The target is a type II toxin-antitoxin system RelE/ParE family toxin from Actinomycetes.

Target sequence: MELEPEVRDWLEQLPTERFATAAFYIDLLAEQGPLLSEPYTRQLDRKLRELRFHLDRQAVRVTYWIASGRRIVLLTVFVKTRRREDHAIERARRALAR

Starting nanobody, numbered sequentially along the chain: QVQLVESGGGLVQAGDSLTLSCAASGRTDIVRVMGWFRQHPGKEREFVASIYSIGGITYYADSVKGRFTISRDDVKNMVYLQMNSLKPEDTAVYYCAAALLLSSPRRPEGYAYWGQGTQVTVSS

The two are predicted to dock like this:
């Protein structure tokens, strides 16, 4: 398992409990490799995949790819928001109330 | 955010014993694996031994199995490498390393933090 600096820096700043949660899912990916599937992982592009989990209420995404020799490389990390989906649902509700 | 300092290197004779120490400081709560690597002149770093923070599981390179023992002191945040029956081919710079993840304890690419190294020289 290899980490790009973005992912390493993000892990280093996590409080102890949140680090333990993130490490659990990353270790699960390391153990299962390509066999780890939805809902824990998703194919994004040709070789690009994402690992999916929550830290408390935050939907965390870690992008990765599997290099030769079954080496897993963690590339980026971000928090997914529901903002766009919530706005669409709210707009539909207002339309129905008319 | 993790600093590692090795000590205990030196010049010894074949058949002697030597103990290397590695002091860890900083965010030691995020360290999942501690390991020792060594680098012979003109060669790549090679795995020597590793120990997991939880459960204390150890791994050894075949070349040192039975002669070297890795151990840890969680209270002092120390990791030790006891080297017995030293041979001239054990001559190298020894590095302490720490990893954030449990995968691939034998590969240097899995370790995020490294010490400066300590020289061990075994004369015949």

All structures and binding effects here are predictions from computer-generated interfaces, not measurements.

## Variant 1: S103H

The CDR3 replacement S103H leaves predicted binding about the same. Neither the small serine nor the larger histidine yields a reliable model of the complex, so no contacts can be compared. The starting design remains the parent.

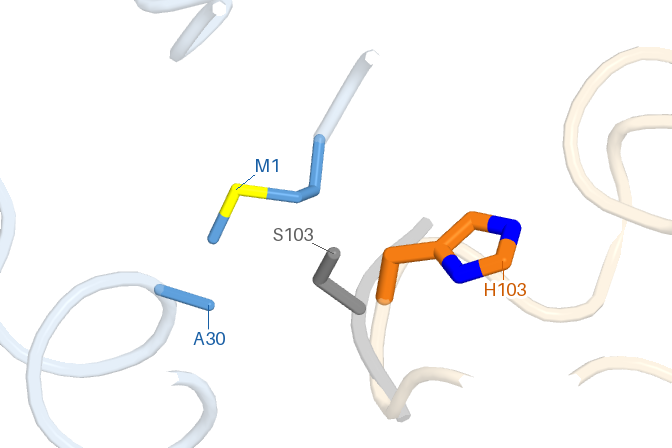
Binder S103H is shown with target M1 and A30, with the old side chain in gray, the new one in orange and target residues in blue. Only one of the repeated predictions is pictured each time, with dashes for its possible hydrogen bonds; the text counts only contacts that most of the models share.

## Variant 2: R32H and R107K

Together, R32H in CDR1 and R107K in CDR3 reduce predicted binding. The first largely removes a positive charge and the second keeps one, but the binder's placement stays uncertain and offers no structural explanation. Both are discarded.

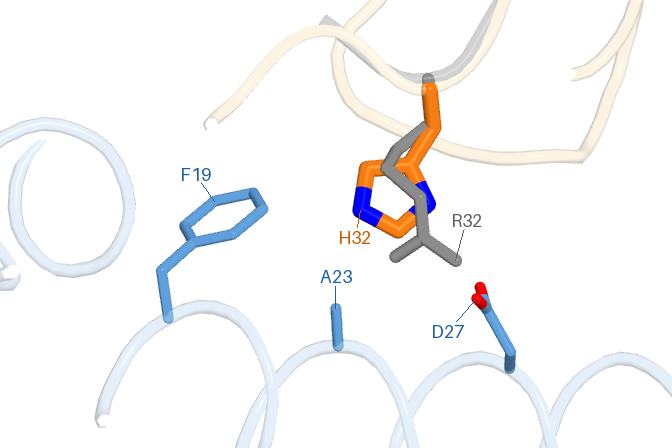
Binder R32H is shown with target F19, A23 and D27.

## Variant 3: L101F and L102F

For L101F and L102F in CDR3, predicted affinity is far higher, and a well-defined complex emerges. Binder F101 rests against target M1 and L3, in a loop, and L11, A23 and I26, on helices. Binder F102 lies against target D27 and hydrogen-bonds to it through its own backbone.

The broad ring of F101 plausibly fills this hydrophobic patch better than leucine, although neither replacement is tested alone. This variant becomes the parent.

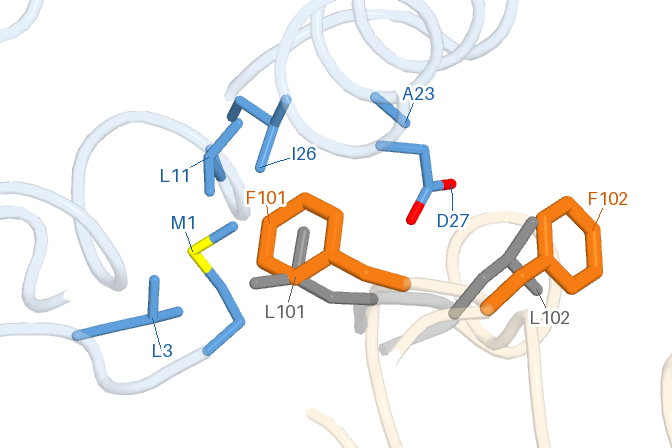
Binder L101F and L102F are shown with target M1, L3, L11, A23, I26 and D27.

## Variant 4: F101G and S103R

With F101G and S103R in CDR3, predicted affinity falls sharply, and the binder no longer docks reliably. Glycine removes the ring from the target's hydrophobic patch, while a long arginine replaces the serine whose backbone bonds to target D27. Losing the ring is a likely cause, but arginine may contribute. Neither is kept.

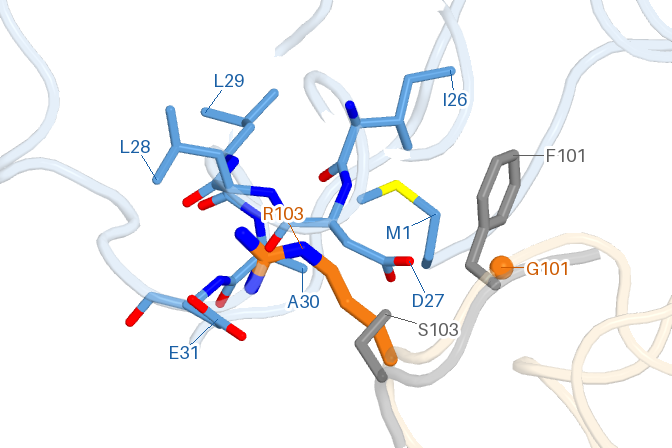
Binder F101G and S103R, overlaid on the parent's pose, are shown with target M1 and I26 through E31.

## Variant 5: A112D

The A112D variant is predicted to bind more weakly than the parent. In CDR3, alanine only grazes target R8, and aspartate only grazes L3 and R8, forming no salt bridge. Binder D29 also loses its packing against target T16. A charge without a close partner may cost more to desolvate than it returns. The parent stands.

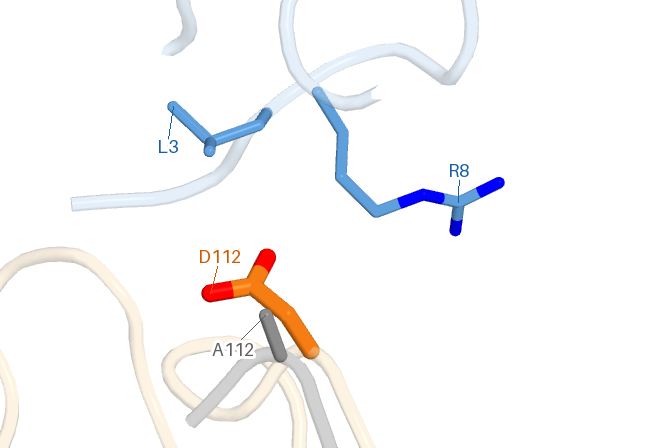
Binder A112D is shown with target L3 and R8.

## Variant 6: I30F and E109K

Modelled target engagement is greatly reduced by I30F in CDR1 with E109K in CDR3. In the parent, binder I30 sits against target E12 and F19, and binder E109 against target E2. The variant has no dependable binding mode, and the added bulk cannot be separated from the charge reversal. Both are dropped.

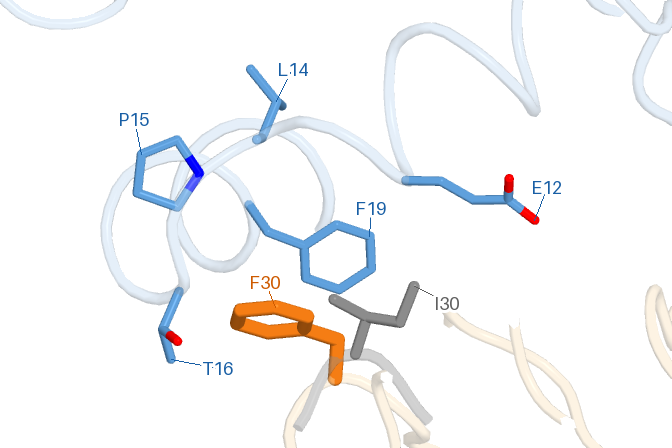
Binder I30F, overlaid on the parent's pose, is shown with target E12, L14, P15, T16 and F19.

## Variant 7: F102W and A112L

After F102W and A112L in CDR3, predicted binding is essentially unchanged. Tryptophan keeps the contacts with target D27, adds a side-chain hydrogen bond to it and reaches target E31. Leucine meets target L3, while binder E109 loses its packing against target E2. Larger side chains appear to fit here without a net benefit, and the parent is retained.

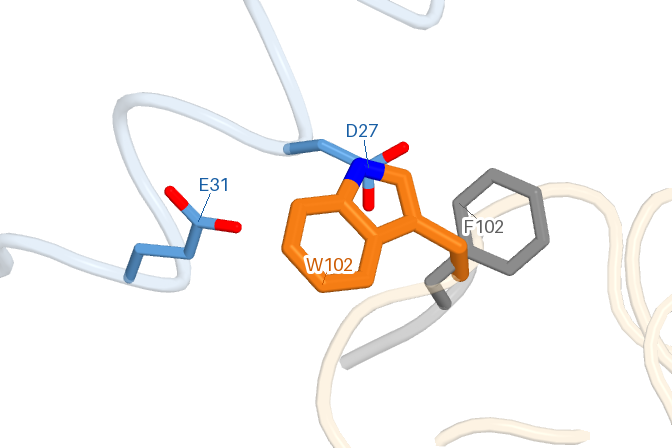
Binder F102W is shown with target D27 and E31.

## Variant 8: L100I and E109F

Combining L100I and E109F in CDR3 strongly reduces predicted binding. Isoleucine still meets target F19, as leucine does. Phenylalanine gives up the glutamate's contact with target E2 and only brushes M1, and binder I30 separates from target E12. The new ring seems to find little to bury against, though isoleucine's different branching could also disturb the fit. Neither is adopted.

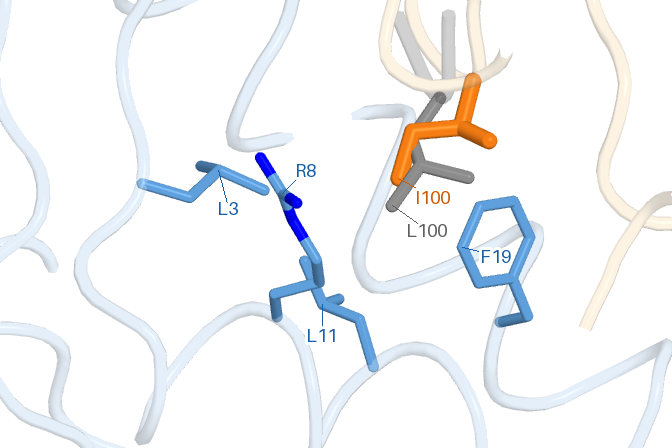
Binder L100I is shown with target L3, R8, L11 and F19.

## Variant 9: R27N and L100V

For R27N in CDR1 with L100V in CDR3, predicted affinity is far lower, and the complex becomes poorly defined. Binder R27 in the parent hydrogen-bonds to the backbone of target E12 and L14, while binder L100 contacts target F19. Both new side chains are shorter and may fall short of these partners. The parent is unchanged.

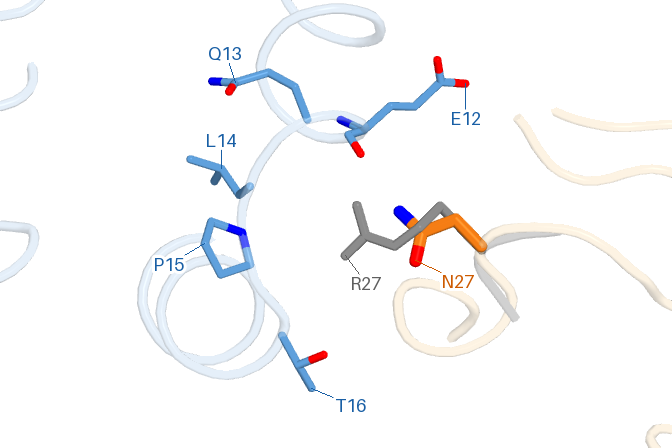
Binder R27N, overlaid on the parent's pose, is shown with target E12 through T16.

## Variant 10: A112Q

With A112Q in CDR3, predicted affinity rises. Where alanine scarcely reaches target R8, glutamine lies against target L3, and its backbone hydrogen-bonds to R8. Binder E109 loses its packing against target E2, apparently at little cost.

Glutamine may suit this spot by offering more reach than aspartate, no charge, and a polar tip that leucine lacks. A112Q joins the parent.

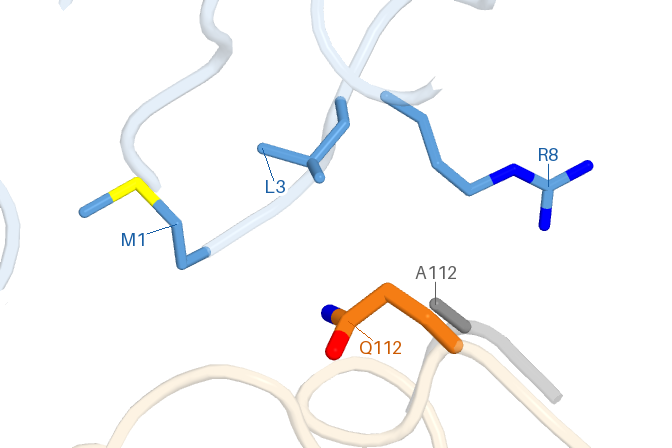
Binder A112Q is shown with target M1, L3 and R8.

## Variant 11: S103T and Q112N

The variant carrying S103T and Q112N in CDR3 is predicted to bind far more weakly than the parent. Threonine bonds to the backbone of target M1, and serine's bond to target D27 is gone. The shorter asparagine loses the bond to target R8 and only skims L3.

Binder R32 and L100 leave target F19, and binder F102 loses its bond to D27. Binder R32 gains a salt bridge to D27, but binder R107 approaches the like-charged target R71. Even conservative replacements can evidently rearrange this interface, and both are rejected.

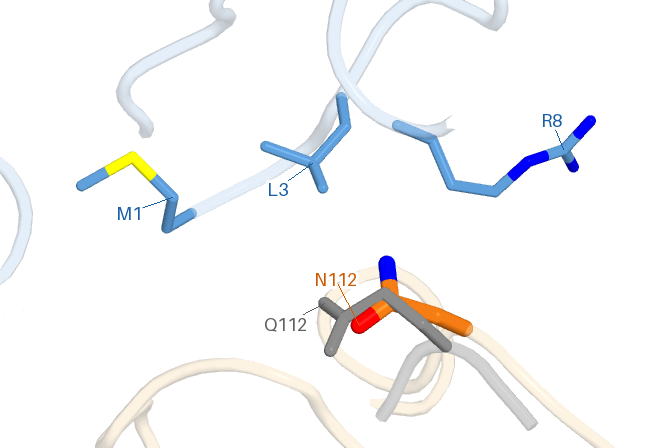
Binder Q112N is shown with target M1, L3 and R8.

## Variant 12: D29N and R32Y

Modelled engagement drops steeply with D29N and R32Y in CDR1, leaving no reliable placement. In the parent, binder D29 hydrogen-bonds to target T16, and binder R32 lies against target F19. Asparagine is generally a weaker acceptor than aspartate, and tyrosine is less adaptable than arginine, so either could be responsible. Neither is carried forward.

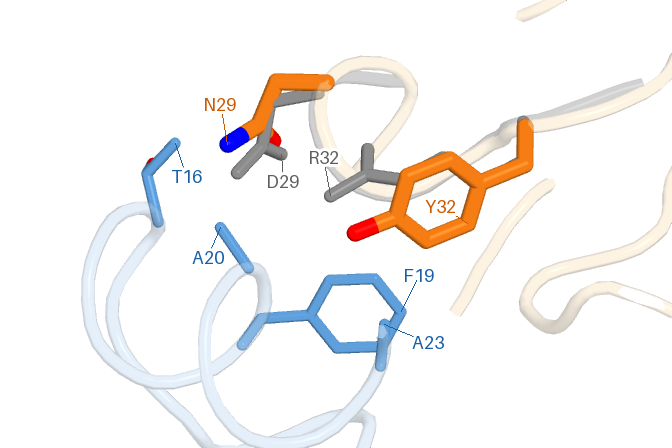
Binder R32Y and D29N, overlaid on the parent's pose, are shown with target T16, F19, A20 and A23.

## Variant 13: R32W and F102M

Following R32W in CDR1 and F102M in CDR3, predicted binding falls markedly, again without a settled pose. A bulky ring replaces the arginine beside target F19, and a flexible chain replaces the ring against target D27. Position 32 may accommodate rings poorly, but every replacement there is accompanied by another. The parent stands.

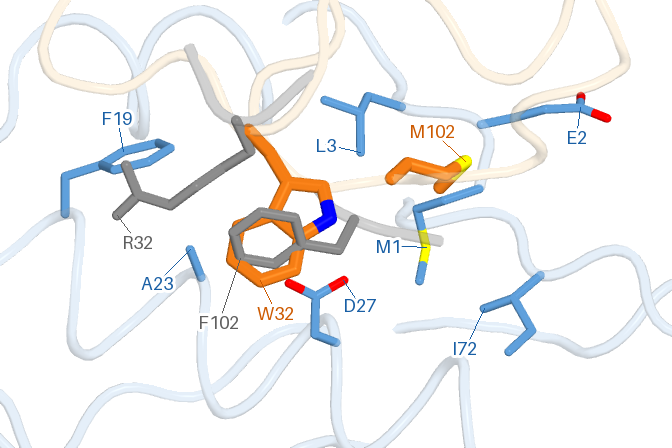
Binder R32W and F102M, overlaid on the parent's pose, are shown with target M1, E2, L3, F19, A23, D27 and I72.

## Variant 14: L100I and G110R

Pairing L100I with G110R in CDR3 reduces predicted binding, and the binder docks differently. Arginine forms a salt bridge with target E31, whereas glycine only brushes target M1. Position 100 loses target F19 and finds no consistent partner. The salt bridge apparently does not compensate for the altered fit, and both replacements are discarded.

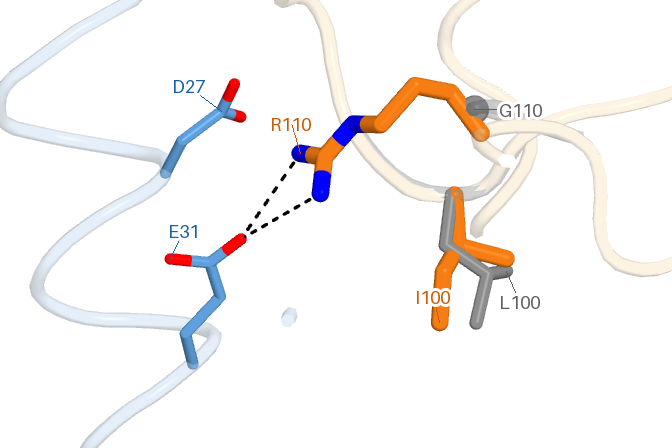
Binder L100I and G110R are shown with target D27 and E31, with the parent overlaid on the new pose.

## Variant 15: V31I and Y52P

For V31I in CDR1 and Y52P in CDR2, predicted affinity is higher. Neither position consistently contacts the target before or after, so direct contacts do not explain the gain. One or both may help shape the binding loops, through fuller internal packing or proline's restricted backbone. Both enter the parent.

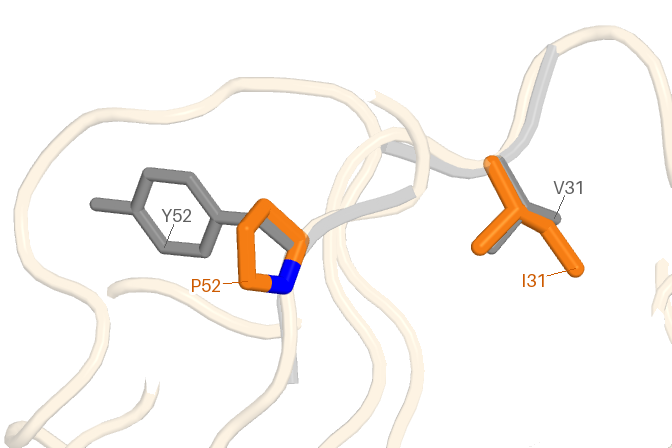
Binder V31I and Y52P are shown, with no target residue close enough to be drawn.

## Variant 16: I30F

With I30F alone in CDR1, predicted affinity falls. Phenylalanine contacts target E12 and F19 just as isoleucine does, but neighbouring binder D29 no longer packs against target T16. The larger ring may displace the loop without gaining a new partner. Isoleucine is retained.

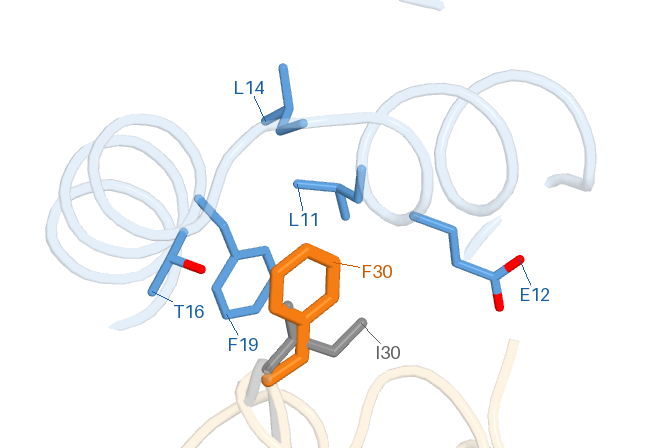
Binder I30F is shown with target L11, E12, L14, T16 and F19.

## Variant 17: S103H and R106E

The variant with S103H and R106E in CDR3 is predicted to bind more weakly than the parent. Histidine keeps the backbone bond to target D27 but loses serine's side-chain bond to it, instead bonding to the backbone of target A30 and resting against A30 and E31. Position 106 has no persistent target contact in either form.

The lost hydroxyl, or added negative charge facing an acidic target surface, could account for the decline. Neither replacement is kept.

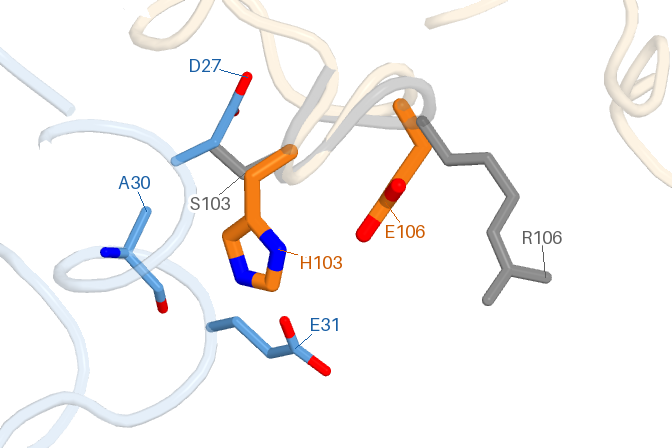
Binder S103H and R106E are shown with target D27, A30 and E31.

## Variant 18: L100F

Modelled engagement with L100F in CDR3 is comparable to the parent's. Leucine contacts target F19, whereas phenylalanine also reaches L3, R8, L11 and E12, and binder E109 regains its packing against target E2. The ring seems to fit, but the wider contact brings no clear advantage, so leucine stays.

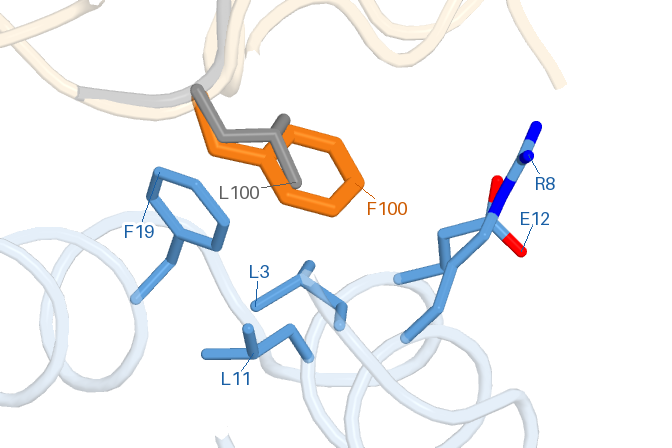
Binder L100F is shown with target L3, R8, L11, E12 and F19.

## Final design

The best design is variant 15, carrying V31I, Y52P, L101F, L102F and A112Q. It has a confidently modelled interface and is predicted to bind far better than the starting nanobody.

Final sequence: QVQLVESGGGLVQAGDSLTLSCAASGRTDIIRVMGWFRQHPGKEREFVASIPSIGGITYYADSVKGRFTISRDDVKNMVYLQMNSLKPEDTAVYYCAAALFFSSPRRPEGYQYWGQGTQVTVSS

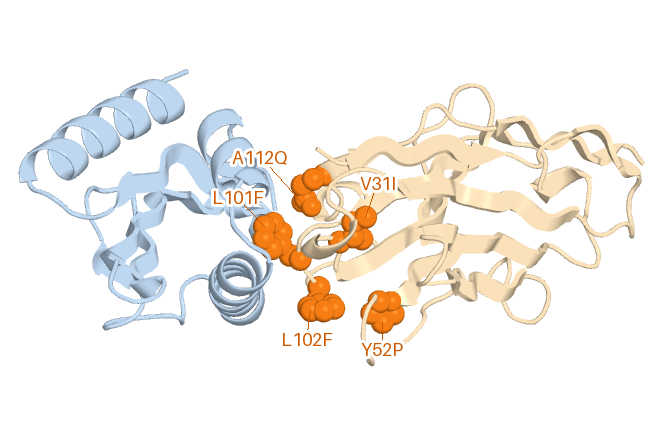
The final complex is shown with the target in pale blue, the binder in pale orange and side chains that differ from the start as orange spheres.

## What the predictions favor

In CDR3, the predictions favor an aromatic ring at binder position 101, against target M1, L3, L11, A23 and I26. Beside it, an aromatic residue at 102 and a small serine at 103 hold target D27 through backbone bonds and the serine hydroxyl. Leucine or phenylalanine at 100 covers target F19. Binder Q112 supplies a long, neutral side chain that lies against target L3 and, in the final model, bonds to the backbone of M1. Binder E109 pairs backbone to backbone with M1, and binder Y113 bonds to and rests against target E12.

In CDR1, the favored set is a long donor, R27, for the backbone of target E12 and L14; an acceptor, D29, for target T16; a compact hydrophobe, I30, against target E12 and F19; and a flexible R32 against F19. Binder I31 and P52 appear to help indirectly, as a pair.

Single replacements argue against aspartate at binder position 112 and phenylalanine at 30. Paired replacements suggest, less firmly, avoiding glycine at 101, isoleucine or valine at 100, rings at 32, shorter side chains in place of R27 or Q112, and the loss of D29, S103 or E109. Extra contacts or a new salt bridge do not by themselves ensure better predicted binding, particularly when the contacts with target F19 and D27 are disturbed.